Reading an interface residue by residue: a nanobody against the ribonuclease P protein component

Target, the bacterial ribonuclease P protein component: MLAKDIKLSRKDNIREIIEKGTEIRSSYFVIKISPSDSDHTKFAVVVSSKISKKAVERNKLRRRIYEIIRLNLNKFSIEPAEKIVILTRSRAISASYKTLENELIKIL
Binder, a nanobody (VHH), starting sequence: EVQLVESGGGLVQAGGSLGLSCSASGLTDDIKAMGWYRQAPGKQREFVARIRIEGVPMYADTVKGRFTISRDNAKNTVYLQMNSLKPEDTAVYYCSSDLLYNRKYWGQGTLVTVSS

The predicted pose of the binder on its target:
């Protein structure tokens, strides 16, 4: 089975999703959700410079979260399709992979 | 064992209103979302409405503005208020519930018939 593209694009107006989307808040994430017309749910992961001033750390966290999403799509309640923006909170930078994975499975 | 029980179906004239309810019991995990789907004779089951436990409702375009989904978290119950009903809304309406790990459960369905 071919992997579907799970990333939101610039065309998806990510700023509007953050401003107007439905909010779910946890210890590690703020999740913003809007309805989507596409055939599957897509995600954006935002790691603020307030979380870490080191771009290497922010990119590592961003890639880790995308990996968690790809590996656990079948465990998320994401049908019908949505646009989901995942904003990281400061606790996420020092959290284990397993902790972040479990939290996203619980929320999504 | 998780069970979903729908009620409120029946016969109604076009332009009329009908309220459906669905109660979940036997839960082993927290509910993440509840929703309504419908299946008309000879057609595939289609999405109607969904509400996450912490979120605003989502609707199919064909029912937006006419149907309202709501829930009572204390009773693990979801409601569908259907207004301005059309013959095209005739279907068996199924309640759904999404639990942890995307385990989805379905009710047995309740028939809604809209006559012209």
């Amino acid at each position: 089975m071919l992997a579907k593209d799970i990333k939101l694009s610039r065309k998806d107006n990510i700023r509007e999703i953050i401003e107007k989307g439905t909010e779910i808040r946890s210890s590690y994430f703020v999740i913003k959700i809007s309805p989507s017309d596409s055939d599957h749910t897509k995600f954006a992961v935002v790691v603020s410079s307030k979380i870490s001033k080191k771009a290497v750390e922010r990119n590592k966290l961003r890639r880790r979260i995308y990996e968690i999403i790809r590996l656990n799509l079948n465990k998320f309640s994401i049908e019908p399709a949505e646009k989901i923006v995942i904003l990281t909170r400061s606790r996420a930078i020092s959290a284990s992979y397993k902790t972040l994975e479990n939290e996203l499975i619980k929320i999504l | 064992e998780v069970q979903l029980v729908e009620s409120g179906g029946g016969l109604v004239q076009a332009g009329g209103s009908l309220g459906l309810s669905c109660s979940a019991s036997g839960l082993t995990d927290d509910i993440k979302a509840m929703g309504w789907y419908r299946q008309a004779p000879g057609k595939q089951r289609e999405f109607v409405a969904r509400i996450r436990i912490e979120g605003v409702p989502m609707y199919a375009d064909t029912v937006k503005g006419r149907f309202t989904i709501s829930r009572d978290n204390a009773k693990n119950t979801v409601y569908l208020q259907m207004n301005s009903l059309k013959p095209e809304d005739t279907a068996v309406y199924y309640c759904s519930s999404d639990l942890l790990y995307n385990r989805k459960y379905w009710g047995q369905g309740t028939l809604v018939t809209v006559s012209s």

The structures and effects described here were computed with a structural model, not measured; they are likely, but none has been verified. Residues are numbered sequentially along each chain.

The first design combined two substitutions, alanine in place of Lys32 in CDR1 and glutamine in place of Tyr101 in CDR3. In the parent, the side chain of Lys32 hydrogen-bonded to the backbone of the target's Ile105 and lay against its Leu108, while Tyr101 rested on the target's Lys75 and Ile105. Binding was predicted to deteriorate severely versus the parent, which was kept. The model could not place either new side chain with confidence, so no replacement contacts can be described. Alanine has neither the charge nor the hydrogen-bonding group of lysine, which may account for part of the loss, but the two changes were not separated.

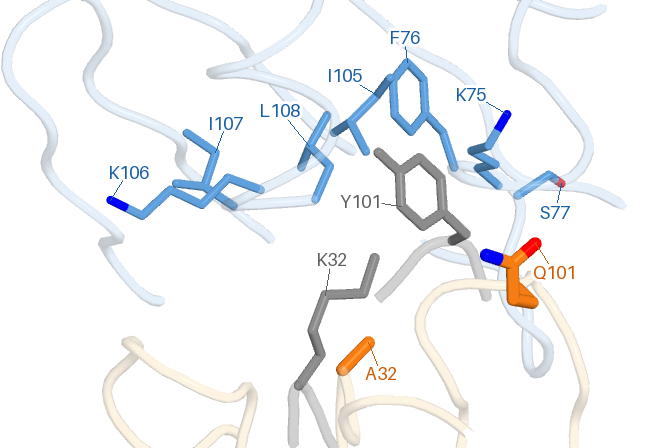
Alanine in place of Lys32 and glutamine in place of Tyr101, with target residues including Lys75, Ile105 and Leu108; the old side chains are gray, the new ones orange and the target blue. Dashes in these pictures mark polar contacts in a single prediction; the text counts only contacts that most of the models share.

The second design placed glutamine at Arg52 and threonine at Val56, both in CDR2. Arg52 lay against the target's Ile33, hydrogen-bonded to the backbone of Ser77 and formed a salt bridge with Glu82; Val56 only grazed Thr22. Relative to the parent, the pair was likely to be strongly detrimental to binding the target, and the parent stayed in place. Neither new side chain had a reliable modelled position. Glutamine is uncharged and cannot replace a salt bridge to Glu82, a probable reason for the fall, although the share owed to threonine is unknown.

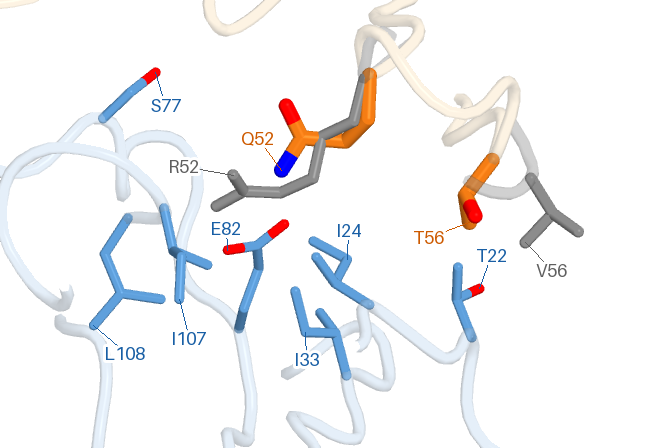
Glutamine in place of Arg52 and threonine in place of Val56, laid onto the earlier design's pose, near the target's Thr22, Ile33, Ser77 and Glu82.

The third design carried glutamine in place of Glu54 and phenylalanine in place of Met58, again in CDR2. Glu54 had only slight contact with the target's Thr22, Glu23 and Ile24, whereas Met58 sat against Pro35, Pro80 and Glu82. What followed for binding was a predicted enhancement, and this design became the new parent. Gln54 now lay against Ile24, Phe58 kept Pro35 and Pro80, and Arg50 gained a hydrogen bond to the backbone of Glu79. Removing a negative charge from the neighborhood of the target's Glu23 may have helped, but the two substitutions were made together and the gain cannot be divided between them.

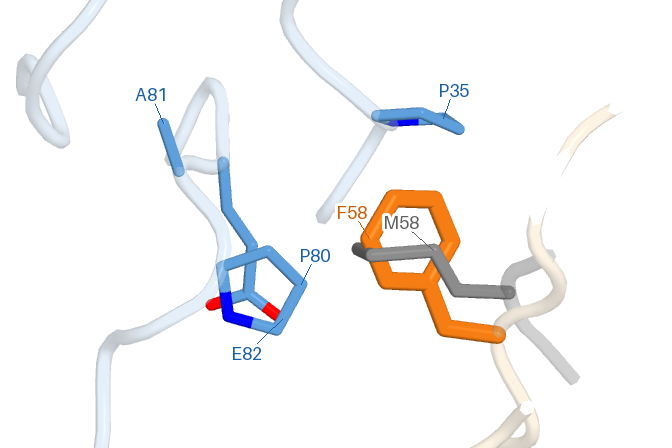
Phenylalanine in place of Met58, beside the target's Pro35, Pro80 and Glu82.

The fourth design introduced leucine in place of Arg52 and tyrosine in place of Phe58. By now Arg52 hydrogen-bonded to the backbone of both Ser77 and Leu108, besides touching Ile33 and pairing with Glu82; Phe58 lay against Pro35 and Pro80. The resulting affinity was predicted to be badly compromised, and the parent was retained. Neither new side chain was placed with confidence. Leucine can neither hydrogen-bond through its side chain nor pair with Glu82, which plausibly explains much of the damage, though tyrosine may have contributed.

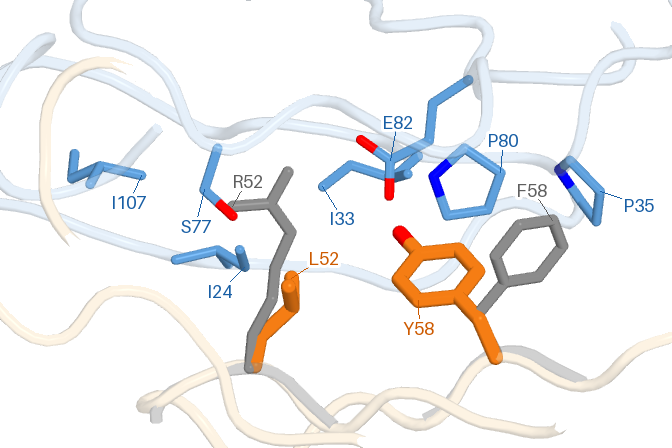
Leucine in place of Arg52 and tyrosine in place of Phe58, laid onto the earlier design's pose, near the target's Ile33, Pro35, Ser77, Pro80 and Glu82.

The fifth design was modified through valine in place of Arg50 and glutamine in place of Phe58. Arg50, in CDR2, hydrogen-bonded to the backbone of Ser77 and Glu79 and to the side chain of Ser77, and formed a salt bridge with Glu82. Phe58 covered the two prolines. The predicted affinity for the target fell steeply, leaving the parent unchanged. Val50 touched only Pro80, while Gln58 kept Pro35 and hydrogen-bonded to Glu82. Farther off, Lys32 lost its contacts with Ile105 and Leu108, and Arg52 its bond to the Ser77 backbone. Valine's lack of charge and hydrogen-bonding groups is a likely cause, but the substitution at 58 came with it.

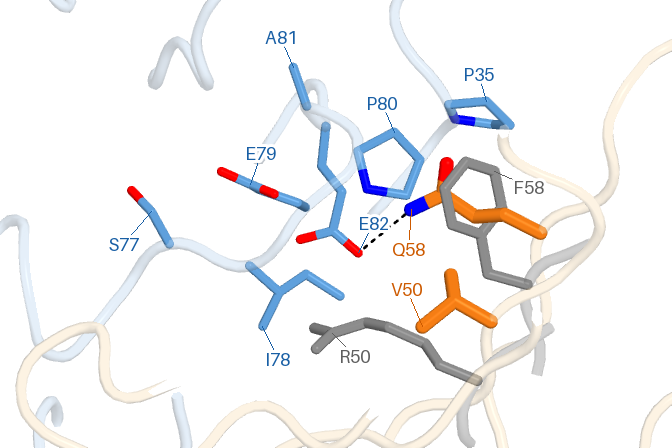
Valine in place of Arg50 and glutamine in place of Phe58, near the target's Pro35, Ser77, Glu79, Pro80 and Glu82.

The sixth design had glutamate in place of Phe58 and glutamine in place of Tyr101. Phe58 still lay against Pro35 and Pro80, and Tyr101 against Lys75 and Ile105. Binding was predicted to deteriorate sharply versus the parent, which was not replaced. Both new side chains lacked a dependable modelled position. Glutamate would bring a negative charge near the target's Glu82, a plausible source of repulsion, yet the loss of the tyrosine cannot be ruled out as a cause.

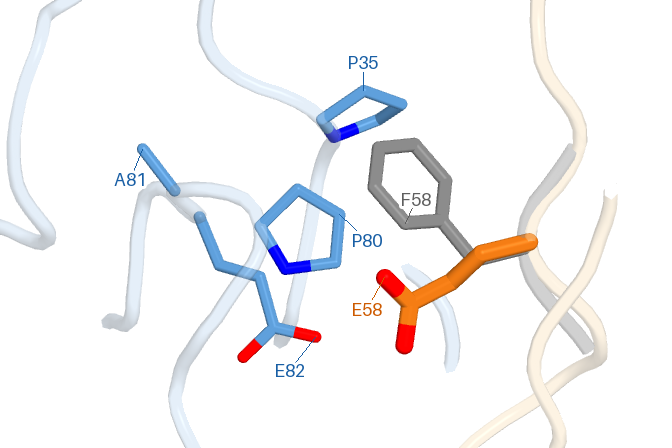
Glutamate in place of Phe58, laid onto the earlier design's pose, near the target's Pro35, Pro80 and Glu82.

The seventh design set tyrosine in place of Val56 and threonine in place of Tyr101. Val56 touched Thr22, and Tyr101 made its usual contacts with Lys75 and Ile105. Relative to the parent, this combination was likely to be highly detrimental to binding, and the parent was kept. Tyr56 reached Thr22, Ile24 and Ile33, but Thr101 held no steady contact. Phe58 gained Glu82 and Asn102 gained Asn74, while Arg50 lost its bond to the Ser77 side chain, Arg52 lost Ile33, and Asn102 lost its backbone-to-backbone hydrogen bond with Lys75. The bulkier residue at 56 may have crowded its neighbors, but the design does not isolate that effect.

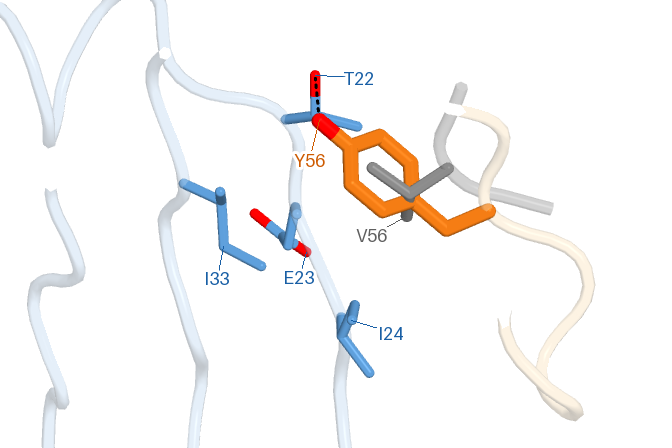
Tyrosine in place of Val56, near the target's Thr22, Ile24 and Ile33.

The eighth design paired leucine in place of Phe58 with glycine in place of Tyr101. The residues replaced were those resting on Pro35 and Pro80, and on Lys75 and Ile105. What followed for binding was no clear net effect by prediction, so the parent remained. Leu58 touched both prolines and also Glu82. Gly101 made only faint contact with Asn74 and Lys75, and the backbone hydrogen bond between Asn102 and Lys75 was lost. A benefit at one position may have offset a cost at the other, but this design alone cannot show it.

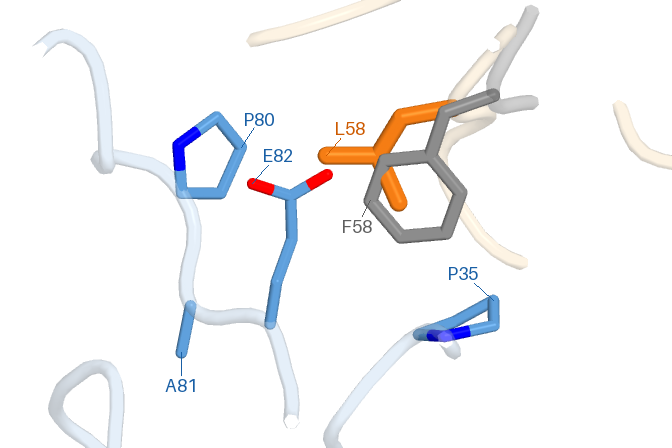
Leucine in place of Phe58, near the target's Pro35, Pro80 and Glu82.

The ninth design made one substitution, lysine in place of Arg50. The arginine held the backbone of Ser77 and Glu79, the Ser77 side chain and, through its charge, Glu82. The affinity was predicted to be conserved, and the parent was not replaced. Lys50 kept all the hydrogen bonds, though the salt bridge no longer appeared. Phe58 shifted its contacts, gaining Ile33 and Glu82 and losing Pro80. Lysine is also positively charged and can hydrogen-bond, which probably explains why it was tolerated.

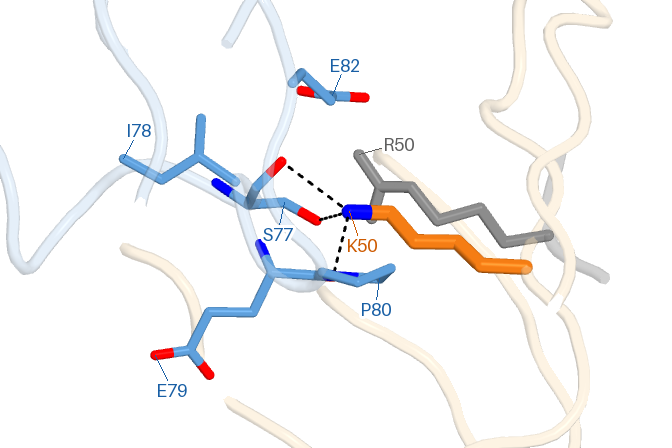
Lysine in place of Arg50, near the target's Ser77, Glu79, Pro80 and Glu82.

The tenth design was modified only through leucine in place of Phe58, the residue lying against Pro35 and Pro80. Its predicted affinity for the target rose, and it became the new parent. Leu58 kept both prolines and added Glu82, at the price of Arg50's hydrogen bond to the Ser77 side chain. Leucine is smaller than phenylalanine but still hydrophobic, and may suit the space better. Since the same leucine gave no net gain alongside glycine at 101, removing Tyr101 probably carried a cost.

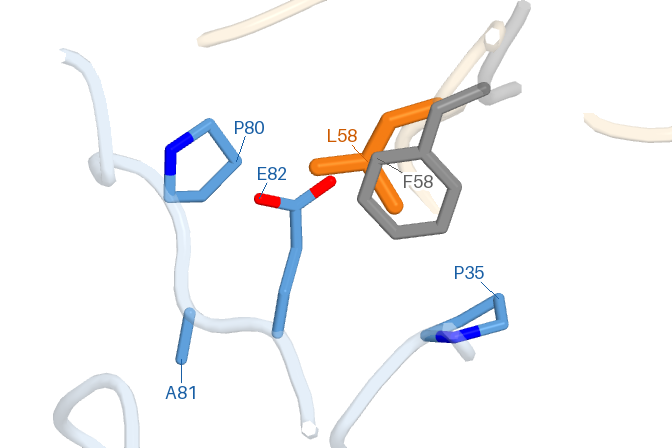
Leucine in place of Phe58, alone, near the target's Pro35, Pro80 and Glu82.

The eleventh design had tyrosine in place of Arg50, which in this parent hydrogen-bonded to the backbone of Ser77 and Glu79 and formed the salt bridge with Glu82. Binding was predicted to deteriorate greatly versus the parent, which stayed. Tyr50 touched Pro80 alone; Val56 lost Ile24 and Leu100 lost Ile105. Tyrosine carries no positive charge to set against Glu82, the likeliest reason.

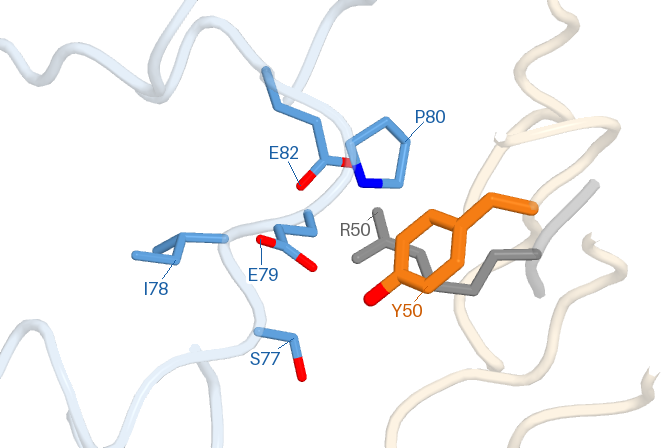
Tyrosine in place of Arg50, near the target's Ser77, Glu79, Pro80 and Glu82.

The twelfth design combined lysine in place of Arg50 with isoleucine in place of Leu100 in CDR3. Arg50 had the contacts just described, and Leu100 lay against Ile105. Relative to the parent, the pair was likely to be detrimental to binding, and it was not adopted. Lys50 kept both backbone hydrogen bonds and added one to the Ser77 side chain, Ile100 still touched Ile105, and Val56 lost Ile24. These contacts do not clearly explain the decline, and the two changes were not tested apart in this parent.

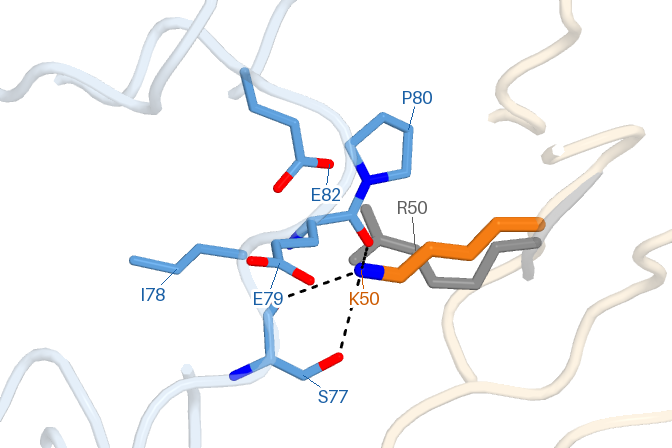
Lysine in place of Arg50, near the target's Ser77, Glu79, Pro80 and Glu82.

The thirteenth design put phenylalanine in place of Lys32. The lysine now hydrogen-bonded to the backbone of both Lys75 and Ile105 and lay against Leu108. What followed for binding was a severe predicted impairment, and the parent was kept. The phenylalanine could not be placed reliably. It is hydrophobic, but it cannot supply the lysine's charge or side-chain hydrogen bonds, which probably matter here.

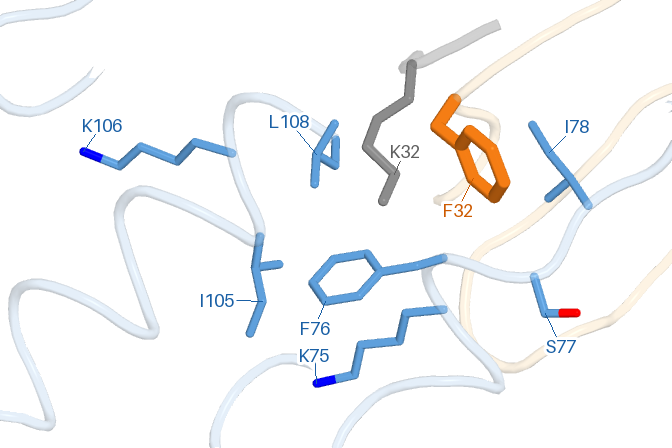
Phenylalanine in place of Lys32, near the target's Lys75, Ile105 and Leu108.

The fourteenth design placed valine at Leu58, which lay against Pro35, Pro80 and Glu82. The affinity was predicted to be heavily compromised, so the parent held. Val58 kept Pro80 and Glu82 but lost Pro35, and Val56 lost Ile24. Valine is the smaller side chain and may fill the site less well, though these modest changes seem too few to account for so large a fall.

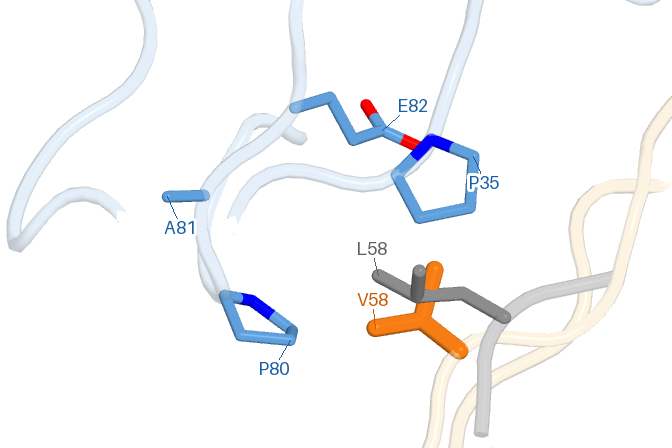
Valine in place of Leu58, near the target's Pro35, Pro80 and Glu82.

The fifteenth design was altered through asparagine in place of Arg50, the residue bonded to the backbone of Ser77 and Glu79 and paired with Glu82. Its predicted affinity fell drastically, and the parent was unchanged. Asn50 touched only Pro80, while Asp98 lost its contact against Ser77 and Leu100 lost Ile105. Asparagine is polar but uncharged and shorter, so polarity alone appears insufficient at this position.

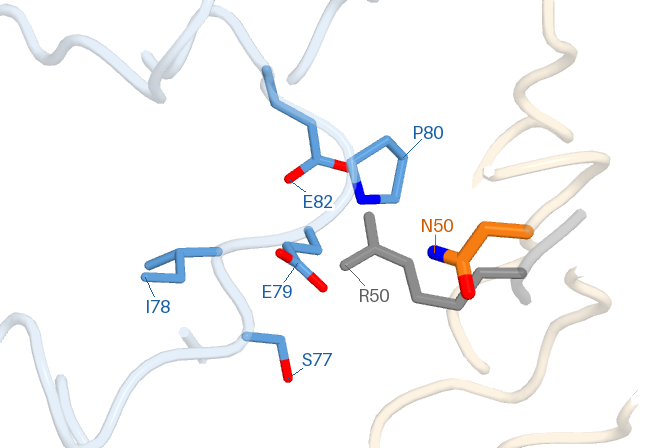
Asparagine in place of Arg50, near the target's Ser77, Glu79, Pro80 and Glu82.

The sixteenth design carried arginine in place of Lys32, the residue bonded to the backbone of Lys75 and Ile105 and touching Leu108. Binding was predicted to hold about steady versus the parent, which was retained. Arg32 hydrogen-bonded instead to the backbone of Lys106, and Arg50 regained its bond to the Ser77 side chain. Arginine keeps the positive charge and hydrogen-bonding ability, which probably let it stand in for lysine despite the changed partners.

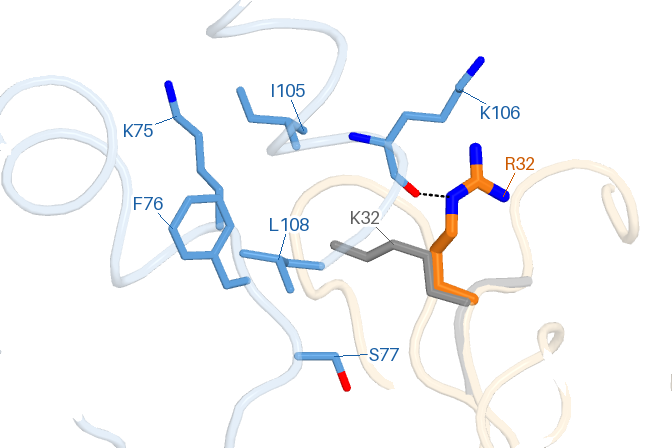
Arginine in place of Lys32, near the target's Lys75, Ile105, Lys106 and Leu108.

The seventeenth design had glycine in place of Leu58, removing the side chain that lay against Pro35, Pro80 and Glu82. Relative to the parent, this was likely to be roughly neutral for binding, and the parent was kept. Gly58 had only slight contact with Pro80. Elsewhere, Tyr37 hydrogen-bonded to Glu79, Phe47 touched Glu79, Arg50 touched Pro80, and the binder's Asp61 no longer sat close to the like-charged Asp37 of the target. These changes may have compensated for the missing side chain. Why glycine should fare so much better than valine remains unclear.

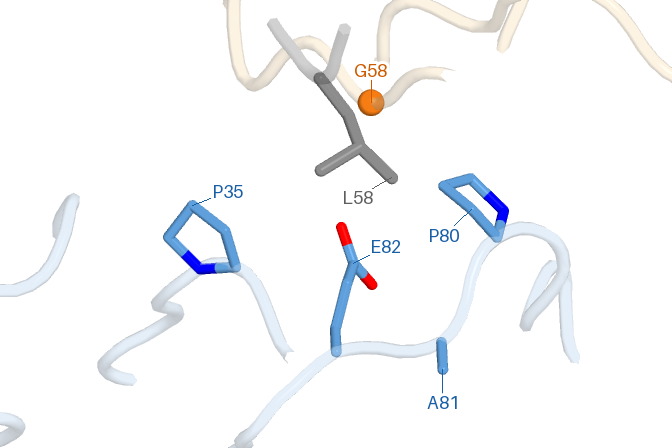
Glycine in place of Leu58, near the target's Pro35, Pro80 and Glu82.

The eighteenth design joined lysine in place of Arg50 with isoleucine in place of Pro57 in CDR2. Arg50 held the backbone of Ser77 and Glu79 and paired with Glu82; Pro57 had no steady contact with the target. What followed for binding was a predicted enhancement, and this design became the parent. Lys50 kept the backbone bonds and added the Ser77 side chain, Ile57 just reached Pro35, and Val56 lost Ile24. Lysine preserves the positive charge, but these contacts do not show which substitution produced the gain.

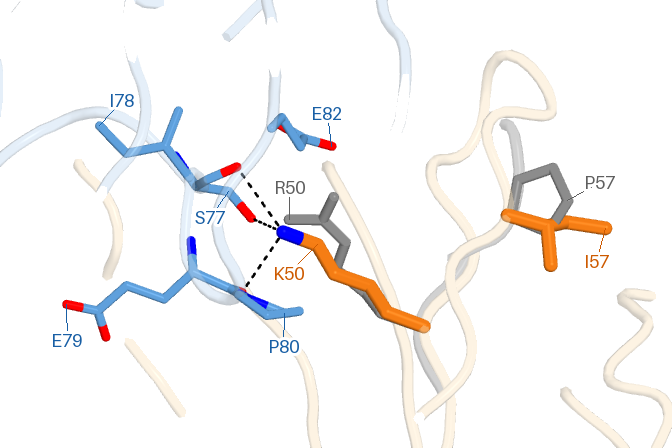
Lysine in place of Arg50 and isoleucine in place of Pro57, near the target's Ser77, Glu79, Pro80 and Glu82.

That was the best design overall, predicted to bind far better than the starting one. It differs by lysine at 50, glutamine at 54, isoleucine at 57 and leucine at 58. Its sequence: EVQLVESGGGLVQAGGSLGLSCSASGLTDDIKAMGWYRQAPGKQREFVAKIRIQGVILYADTVKGRFTISRDNAKNTVYLQMNSLKPEDTAVYYCSSDLLYNRKYWGQGTLVTVSS

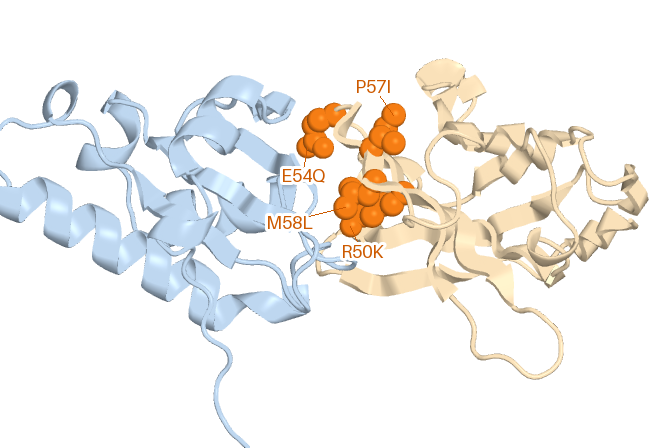
The whole final complex, with the target pale blue, the binder pale orange and the side chains that differ from the start shown as orange spheres.

What the predictions favor against this target is a set of well-placed positive charges beside compact hydrophobic contacts. Position 50 wants lysine or arginine, able to reach the backbone of Ser77 and Glu79 near the negative Glu82; tyrosine and asparagine each failed there by prediction, as did valine in combination. Position 32 likewise wants lysine or arginine, to hydrogen-bond to the backbone around Ile105 and Lys106, and phenylalanine should be avoided. Arg52 is best left alone: it touches Ile33, bonds to the backbone of Ser77, Ile107 and Leu108, and pairs with Glu82. Both designs that replaced it fell far, though each carried a second change.

At position 58, leucine is favored over phenylalanine against Pro35 and Pro80. Valine is a poor choice, while glycine's near-neutral result warns that contact with the prolines is not the whole account. The polar and acidic replacements tried there all came in losing pairs, so they are best avoided but not individually condemned. Tyr101, against Lys75 and Ile105, is worth keeping, as is Leu100 against Ile105, with less certainty. Asp98 and Asn102, which bond to Ser77 and to the backbone of Phe76, were never varied and are sensibly preserved. Glutamine at 54 and isoleucine at 57 belong to the best design, but each arrived with a partner, so their own value remains open.